# Fitting a minibinder to a SWIM-type domain-containing protein

The target, a SWIM-type domain-containing protein from Rotaria sp. Silwood2 (possibly a single domain of it): MFIIGLALFYGYEILLHGIHLLKHTNRLVLYRTNEIIPRRLYQFRANKNQVPVYTLSSSNFCTCSFYKEHILNRQDYFACPHNIAIKLHEQIFKLNNDIEIETFDVSHEYIIDKMTKLIEQSCETE

The starting minibinder, 75 residues long: NNPEEDFKEMLSILKMIVSANAESEDEEAFVDSLIARLSENMSPEEASRGFMIILMSGDFSIDAVRKTAKDLGII

Here is the predicted structure of the unmutated complex.
């Protein structure tokens, strides 16, 4: 019950934050491969002088500070606001094709290179 | 941000996602009952936990949602 209680509290705020992120779909970009089963990498654009956030649809990986602190280090959560936003986006898009986001068709090698750089950047001391 | 509006939007999103898999009047009634319980019988914190668990499960068939809701004590 203790772990469930913690998830409940942060679950509300994380869920609301994810819904808020979803309302700004003009800042959401999709990079996908042109394969039968495409790999999808999402980018949340940032304001000037801020670093954009990247997350994968296939896993809970995310470059945001919440993911690093609470999912990787403390392991006290199972999703970040960006994970939630992408899950909501994909479900809503399946039901209603009216939502369009900027999409780039990229190679498999592009995704691998991008993820390698993102992981390297996440390991740098800030 | 208006927390009450965001919570209502959350429930609307859940209803839309689960209702898409309802194929009978009985299943639609189940969805309406689920939403009513989340909105009227639970705190926003409790309802959000239920929603997150259903969302992250990835299975929105009525049978799966019913089982999850029962396991969580929503129904």
């Amino acid at each position: 019950m203790f772990i469930i209680g913690l998830a409940l509290f942060y679950g509300y705020e994380i869920l609301l934050h994810g819904i808020h992120l979803l309302k700004h779909t003009n800042r959401l970009v999709l990079y996908r491969t042109n394969e039968i089963i495409p790999r999808r990498l999402y980018q949340f654009r940032a304001n000037k002088n801020q670093v954009p956030v990247y997350t994968l649809s296939s896993s809970n990986f995310c470059t945001c500070s919440f993911y690093k602190e609470h999912i990787l280090n403390r392991q006290d959560y199972f999703a970040c606001p960006h994970n939630i936003a992408i899950k909501l986006h994909e479900q809503i898009f399946k039901l209603n094709n009216d939502i369009e986001i900027e999409t780039f068709d990229v190679s498999h090698e592009y995704i691998i290179d991008k993820m390698t750089k993102l992981i390297e950047q996440s390991c740098e001391t800030e | 941000n208006n927390p009450e509006e965001d919570f209502k939007e959350m429930l609307s999103i859940l209803k839309m996602i689960v209702s898409a898999n309802a194929e009978s009047e009985d299943e639609e009634a189940f969805v309406d009952s689920l939403i009513a319980r989340l909105s009227e019988n639970m705190s926003p914190e409790e309802a959000s936990r239920g929603f997150m668990i259903i969302l992250m499960s990835g299975d929105f068939s009525i049978d799966a949602v019913r089982k999850t809701a029962k396991d969580l004590g929503i129904i």

The site on the target was largely helical and hydrophobic, including Tyr12, Leu15, Leu16, Ile19, Ile84, Leu88 and Ile92 alongside the polar Lys23, Lys87 and Gln91. The starting binder, which served as the first lead, met it mainly through helices 1 and 3. All structures and binding effects here, however plausible, were computed rather than measured.

## 1. Asn1Thr/Phe51Met

Asn1Thr/Phe51Met weakened predicted affinity for the target. The binder's N-terminal Asn1 had hydrogen-bonded to target His20, and Phe51 in helix 3 had rested against target Leu15 and Leu88. Flexible methionine may replace a flat ring poorly, but the variant could not be placed reliably, and either substitution could have been responsible.

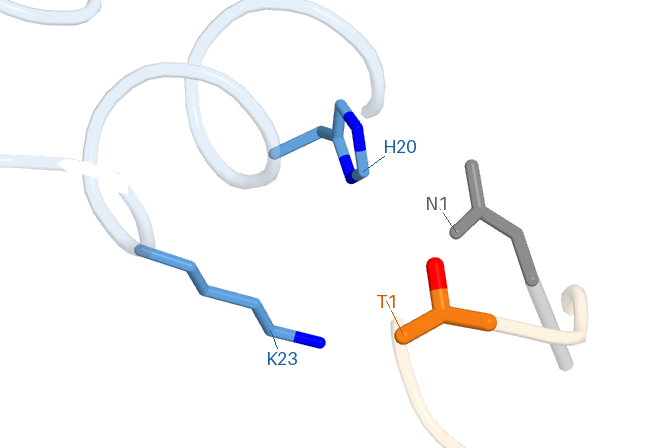
Asn1Thr is shown with target His20 and Lys23, with the old side chain gray, the new one orange and target residues blue. Each close-up shows one of several predicted models, with close polar atoms joined by dashes; a bond that most other predictions lack is treated as absent in the text.

## 2. Glu45Tyr/Leu55Lys

Glu45Tyr/Leu55Lys brought a decrease in computed binding. In helix 3, Glu45 had touched target Leu8 and Tyr12, while Leu55 had nestled among target Ile84, Lys87 and Leu88. No dependable arrangement emerged, perhaps because lysine put a positive charge among hydrophobic side chains and beside another lysine.

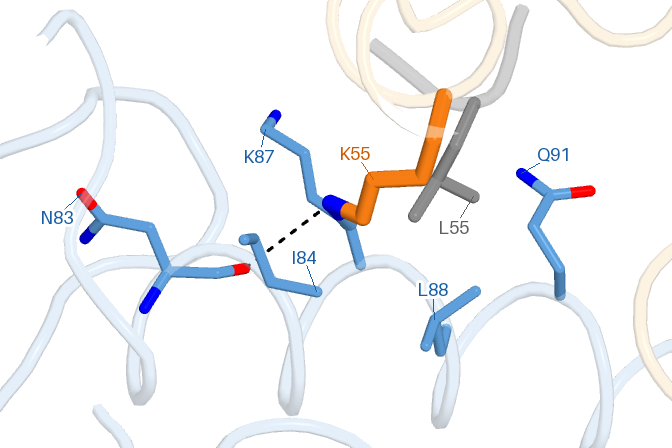
Leu55Lys is shown with target Ile84, Lys87 and Leu88.

## 3. Met10Asp/Met56Arg

With Met10Asp/Met56Arg, predicted recognition of the target was poorer than in the current lead. Met10 in helix 1 had covered target Leu15 and Ile19, and Met56 in helix 3 had met target Phe78 and Lys87. The new contacts were uncertain, but burying either charge would probably carry a cost in lost hydration.

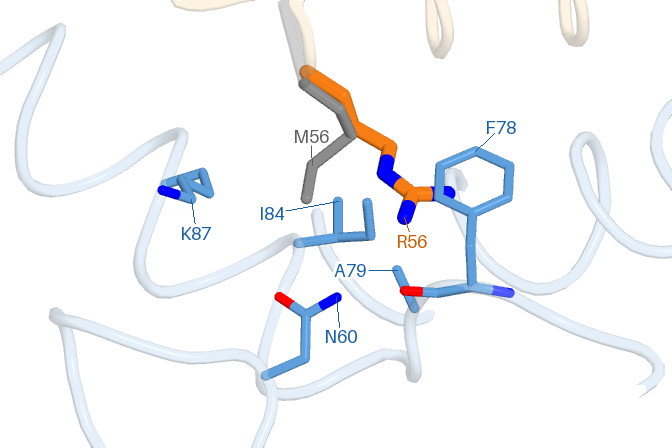
Met56Arg is laid onto the earlier design's pose, with target Phe78, Ala79 and Lys87.

## 4. Pro44Leu/Ser48Leu

For Pro44Leu/Ser48Leu, binding was expected to deteriorate. Both original residues, in helix 3, had lain against target Tyr12. Leucine can pack well on an aromatic ring, so crowding is a plausible explanation, although the modelled complex was too uncertain to show it.

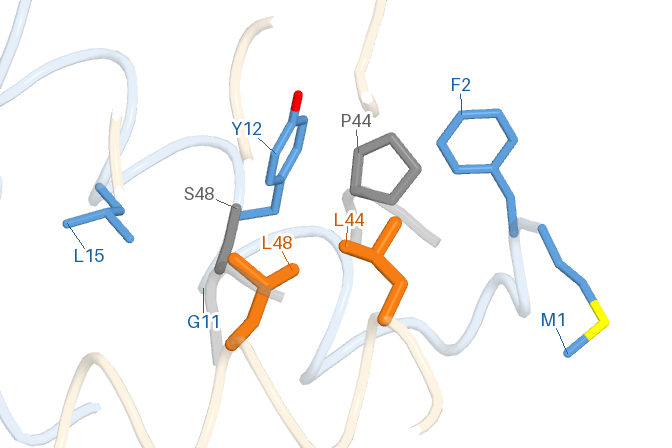
Pro44Leu and Ser48Leu appear with target Gly11, Tyr12 and Leu15.

## 5. Ser33Glu/Glu46Lys

Predicted binding held about steady with Ser33Glu/Glu46Lys, and the pair was not kept. Neither position 33 in helix 2 nor position 46 in helix 3 made lasting contact with the target, before or after, which may explain why they tolerated changes of charge.

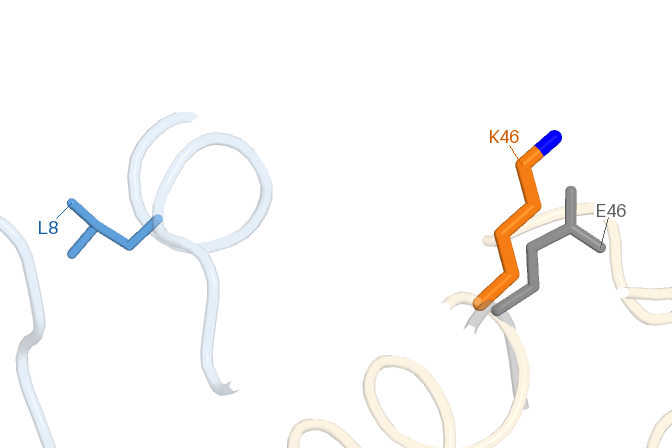
Glu46Lys is shown with target Leu8.

## 6. Glu46Gln/Phe51His

Glu46Gln/Phe51His lowered modelled affinity. Binder Glu46 had no regular partner on the target, whereas Phe51 had contacted target Leu15 and Leu88. The variant found no clear placement. Histidine keeps a ring but is smaller and more polar, so this result and the earlier methionine suggested a preference for phenylalanine.

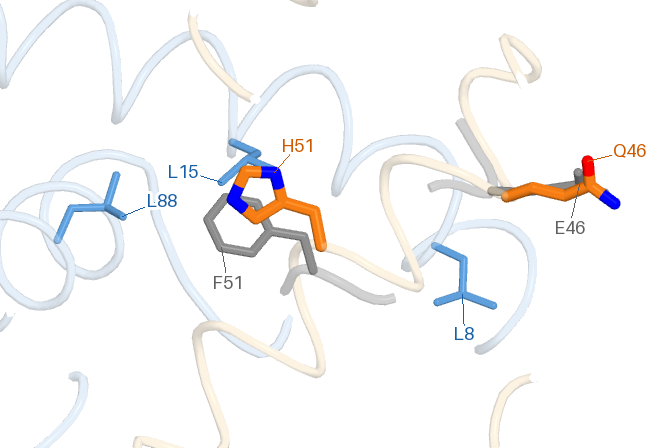
Phe51His and Glu46Gln appear with target Leu8, Leu15 and Leu88.

## 7. Glu9Lys/Glu46Leu

The computed change in binding for Glu9Lys/Glu46Leu was a decrease. Glu9 in helix 1 had formed a salt bridge with target Lys23, while Glu46 had stayed clear of the interface. Reversing the charge at position 9 could turn attraction into repulsion, though the new geometry remained unresolved.

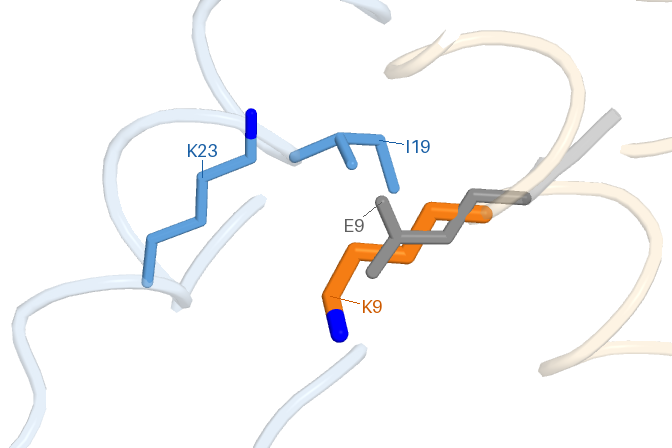
Glu9Lys is shown with target Ile19 and Lys23.

## 8. Glu9Arg/Met52Glu

Glu9Arg/Met52Glu was predicted to recognize the target less well than the current lead. Arginine again removed the acidic partner of target Lys23. Met52 in helix 3 had reached target Gly11, Leu15, Phe78 and Ile84, a nonpolar patch unlikely to welcome glutamate. No trustworthy structure was available to separate these effects.

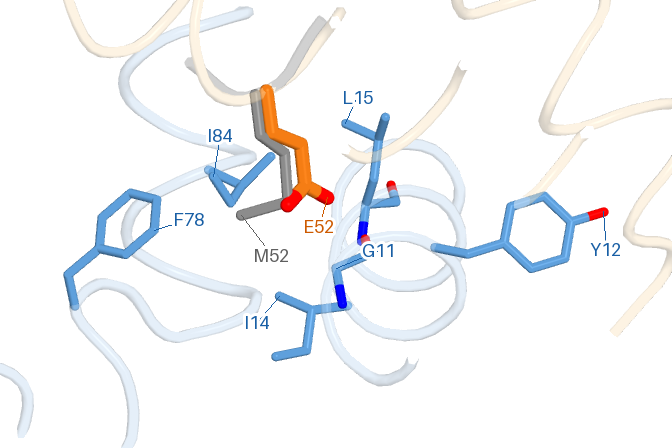
Met52Glu is laid onto the earlier design's pose, with target Gly11, Leu15, Phe78 and Ile84.

## 9. Met16Phe/Ser48Leu

With Met16Phe/Ser48Leu, modelled binding deteriorated. Met16 in helix 1 had leaned on target Ile92, and Ser48 on target Tyr12. Both replacements added bulk, and the binder's position became uncertain. Leucine at 48 had now fared poorly twice, hinting at limited room there.

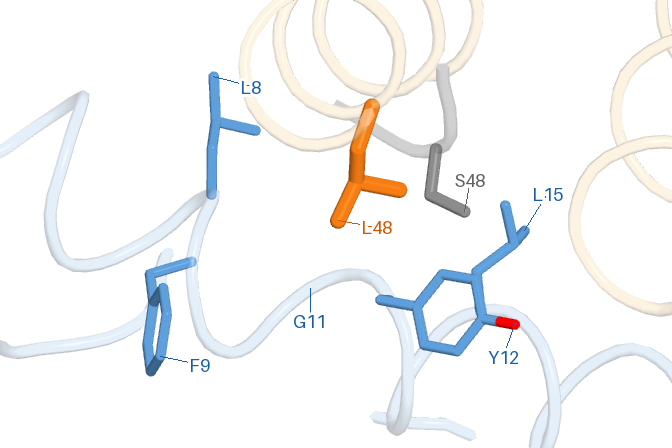
Ser48Leu is shown with target Gly11, Tyr12 and Leu15.

## 10. Pro3Val/Glu45Leu

The predicted verdict on Pro3Val/Glu45Leu was worse binding. Pro3, early in helix 1, had only grazed target Tyr12, while Glu45 had lain against target Leu8 and Tyr12. Leucine might seem suited to those neighbours, but no convincing complex resulted, and the old contacts did not explain why.

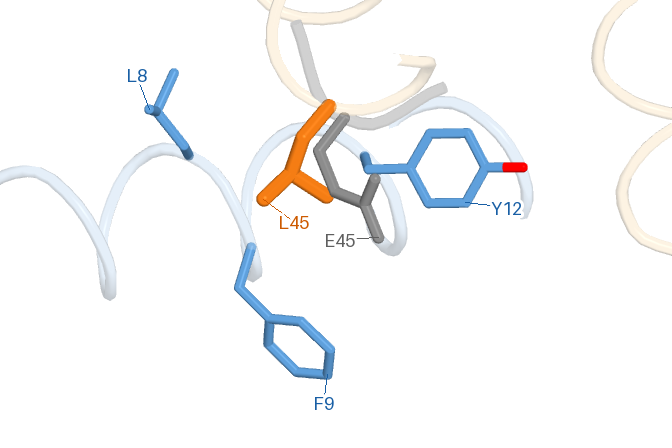
Glu45Leu is shown with target Leu8, Phe9 and Tyr12.

## 11. Met16Leu/Val18Ala

Met16Leu/Val18Ala reduced predicted affinity. In helix 1, Met16 had contacted target Ile92, while Val18 had no consistent target contact. Branched leucine may have lacked methionine's reach, or alanine may have loosened the binder's own packing; the variant's placement was too doubtful to tell.

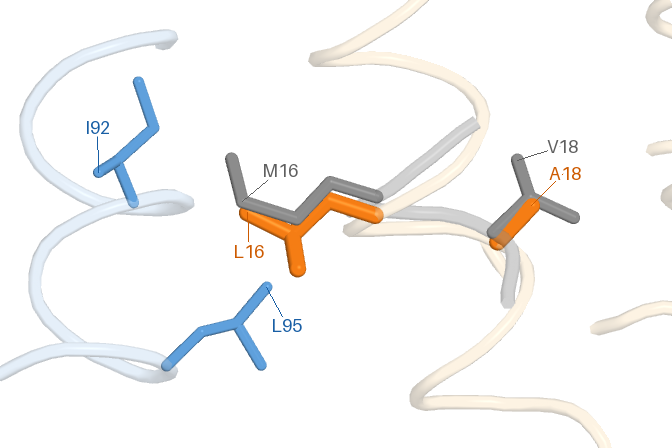
Met16Leu and Val18Ala appear with target Ile92 and Leu95.

## 12. Met42Ala/Ser48Ala

Met42Ala/Ser48Ala produced a large increase in computed binding and became the current lead. Loop position 42 made no sustained target contact in either form, and Ala48 lay against target Tyr12 as serine had. Binder Met10 gained contact with that tyrosine, while Met52 lost target Gly11 and Phe78.

Alanine favors helices and offers a small nonpolar surface with no hydroxyl to bury, which may have let the tyrosine settle more comfortably. An indirect contribution from Met42Ala could not be excluded.

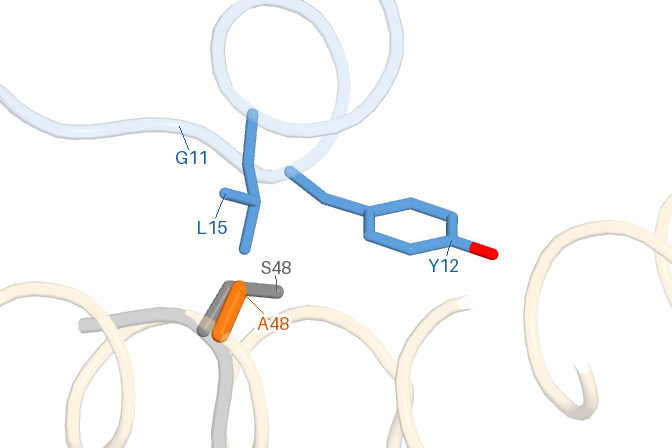
Ser48Ala is shown with target Gly11, Tyr12 and Leu15.

## 13. Ala48Val/Met56Tyr

In the Ala48Val/Met56Tyr variant, predicted recognition was far poorer than in the current lead. Val48 reached target Leu15 as well as Tyr12, and Tyr56 exchanged target Ala79 for Phe78 while keeping Lys87. The binder shifted: its Asp6 gained a salt bridge to target Lys23, its Ile13 moved from target Ile19 to Ile92, and its Met10 lost target Tyr12. The larger side chains may have pushed it out of a better fit.

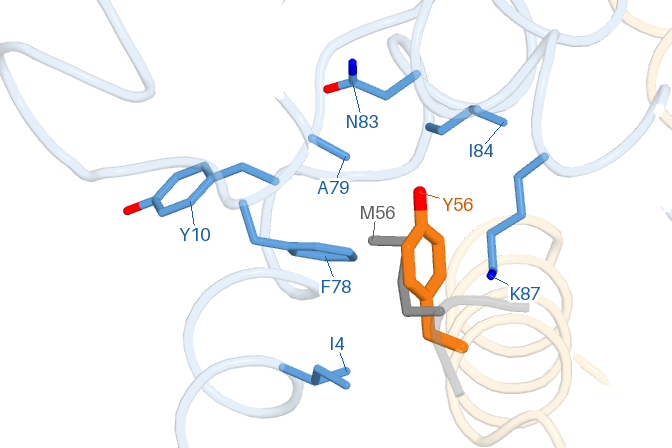
Met56Tyr is shown with target Phe78, Ala79 and Lys87.

## 14. Ile17Tyr/Met52Phe

For Ile17Tyr/Met52Phe, binding was expected to deteriorate sharply. Position 17 in helix 1 traded target Gln91 for Leu95, and Phe52 added target Leu88 to Leu15 and Ile84. As the binder moved, its Asp6 left target Leu16 for His20 and Lys23, and its Phe7 took up that leucine. Binder Met10 lost target Tyr12 and Leu15, suggesting that the new rings were accommodated at the expense of existing packing.

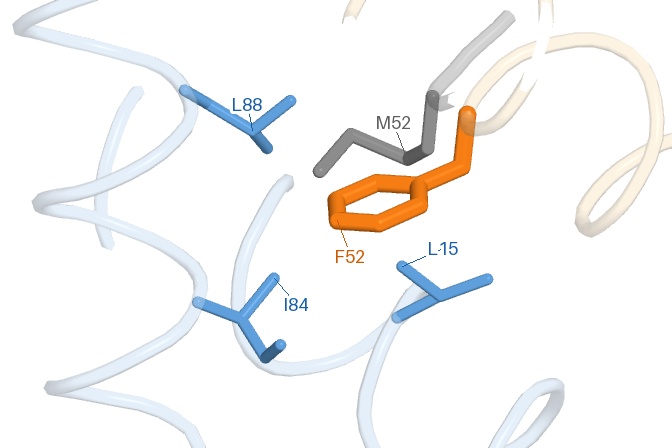
Met52Phe is shown with target Leu15, Ile84 and Leu88, with the old binder laid onto the new pose.

## 15. Glu45Phe/Ile53Val

Modelled binding worsened greatly with Glu45Phe/Ile53Val. In helix 3 of the current lead, Glu45 only brushed target Tyr12, and Ile53 had no stable target partner. These sparse contacts did not explain the drop, and the variant's own could not be established.

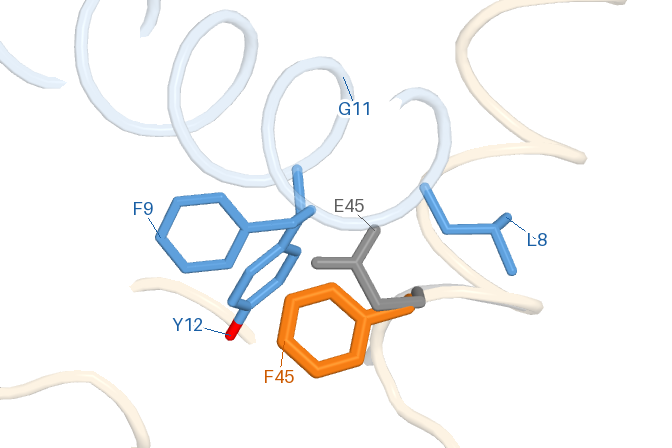
Glu45Phe is shown with target Leu8, Phe9 and Tyr12.

## 16. Glu9Trp/Met16Glu

Glu9Trp/Met16Glu severely weakened predicted affinity. Trp9 lay against target Ile19 and Ile92 but gave up the salt bridge to Lys23, while Glu16 lost target Ile92 and scarcely reached Leu95. Binder Asp6 paired with target Lys23, and binder Ile13 switched from target Ile19 to Ile92. The binder's Met10 and Ala20 lost target Tyr12 and Leu95, respectively. The new contacts apparently could not offset placing an acid beside a hydrophobic surface and disturbing helix 1's packing.

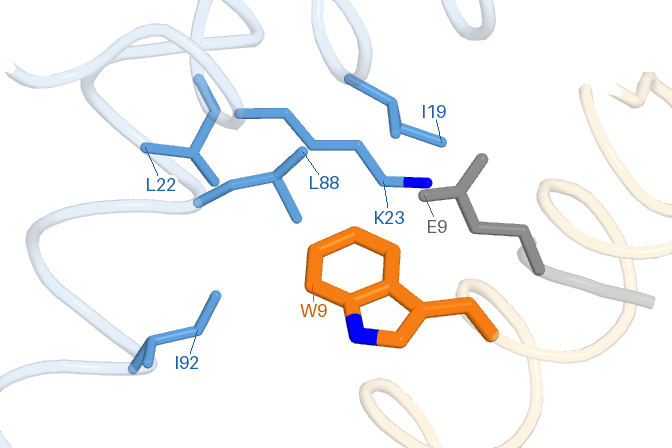
Glu9Trp is shown with target Ile19, Lys23 and Ile92.

## 17. Ala20Gly/Lys70Glu

Ala20Gly/Lys70Glu gave an increase in computed binding and became the current lead. In helix 1, Ala20 had rested on target Leu95, which Gly20 only skimmed, and the backbone of binder Gly58 gained a hydrogen bond to target Gln91. Position 70 in helix 4 stayed off the interface. Removing a methyl group may have allowed a small adjustment, or the added negative charge may have suited a site containing lysines; neither substitution was tested alone.

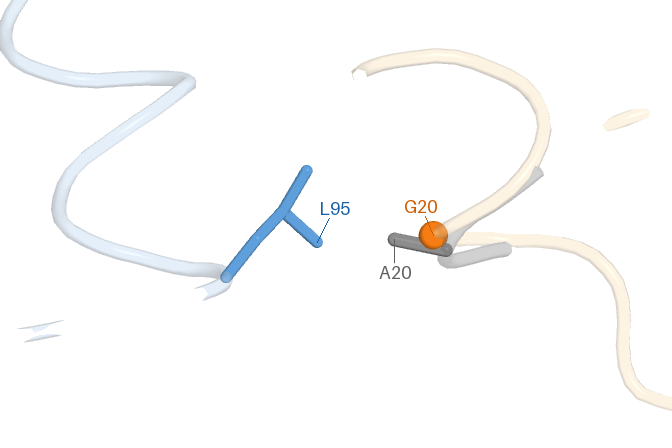
Ala20Gly is shown with target Leu95.

## 18. Glu45Asp/Leu55Lys

With Glu45Asp/Leu55Lys, predicted recognition fell far below that of the current lead. Binder Glu45 had touched target Tyr12 and hydrogen-bonded to its backbone, and Leu55 had sat against target Lys87 and Leu88. No credible binding geometry emerged. Aspartate may have been too short for that bond, and lysine again brought charge to a hydrophobic position.

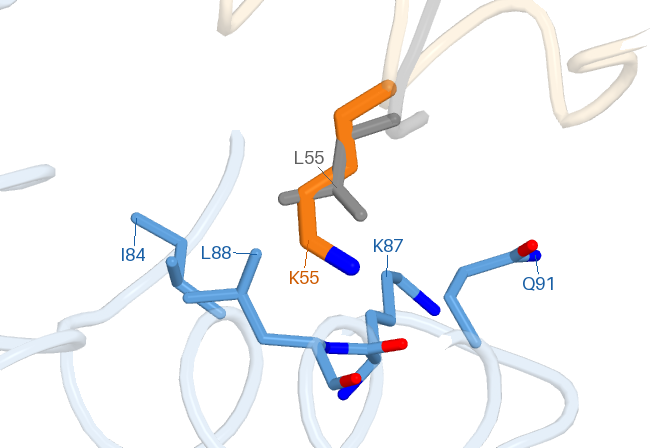
Leu55Lys is laid onto the earlier design's pose, with target Ile84, Lys87 and Leu88.

## What this target wants from a binder

The best design was variant 17, which carried Ala20Gly/Met42Ala/Ser48Ala/Lys70Glu. It was predicted to bind far better than the start, and its interface was modelled with confidence.

Its sequence: NNPEEDFKEMLSILKMIVSGNAESEDEEAFVDSLIARLSENASPEEAARGFMIILMSGDFSIDAVRKTAEDLGII

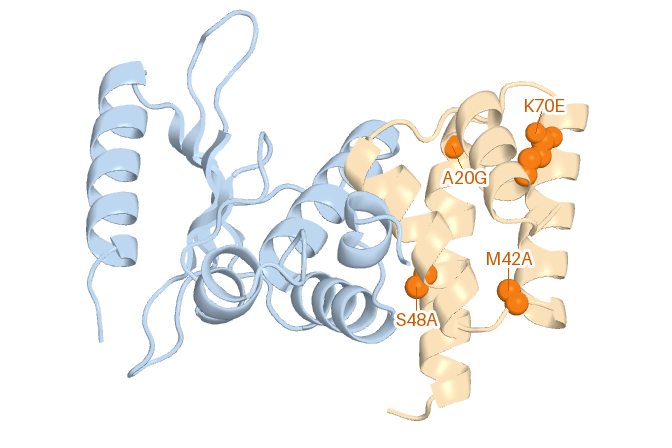
The final complex shows the target in pale blue and the binder in pale orange, with side chains that differ from the start as orange spheres.

The predictions favored a close-fitting hydrophobic face across two helices. In helix 1, Met10 covered target Tyr12, Leu15 and Ile19, Ile13 met target Ile19, and Met16 and Ile17 met target Ile92. In helix 3, Phe51, Met52, Leu55 and Met56 together covered target Leu15, Ala79, Ile84, Lys87 and Leu88. Beside target Tyr12, the favored residue at binder position 48 was a small alanine.

They also favored keeping the binder's polar links: Glu9 to target Lys23, Glu45 to the backbone of target Tyr12, and the Gly58 backbone to target Gln91. Because substitutions came in pairs, each positional preference remains an inference. Taken together, the predictions argued against charges at binder positions 10, 16, 52, 55 and 56, a positive residue at 9, replacing Glu45 or Phe51, and extra bulk at 17, 48, 52 or 56.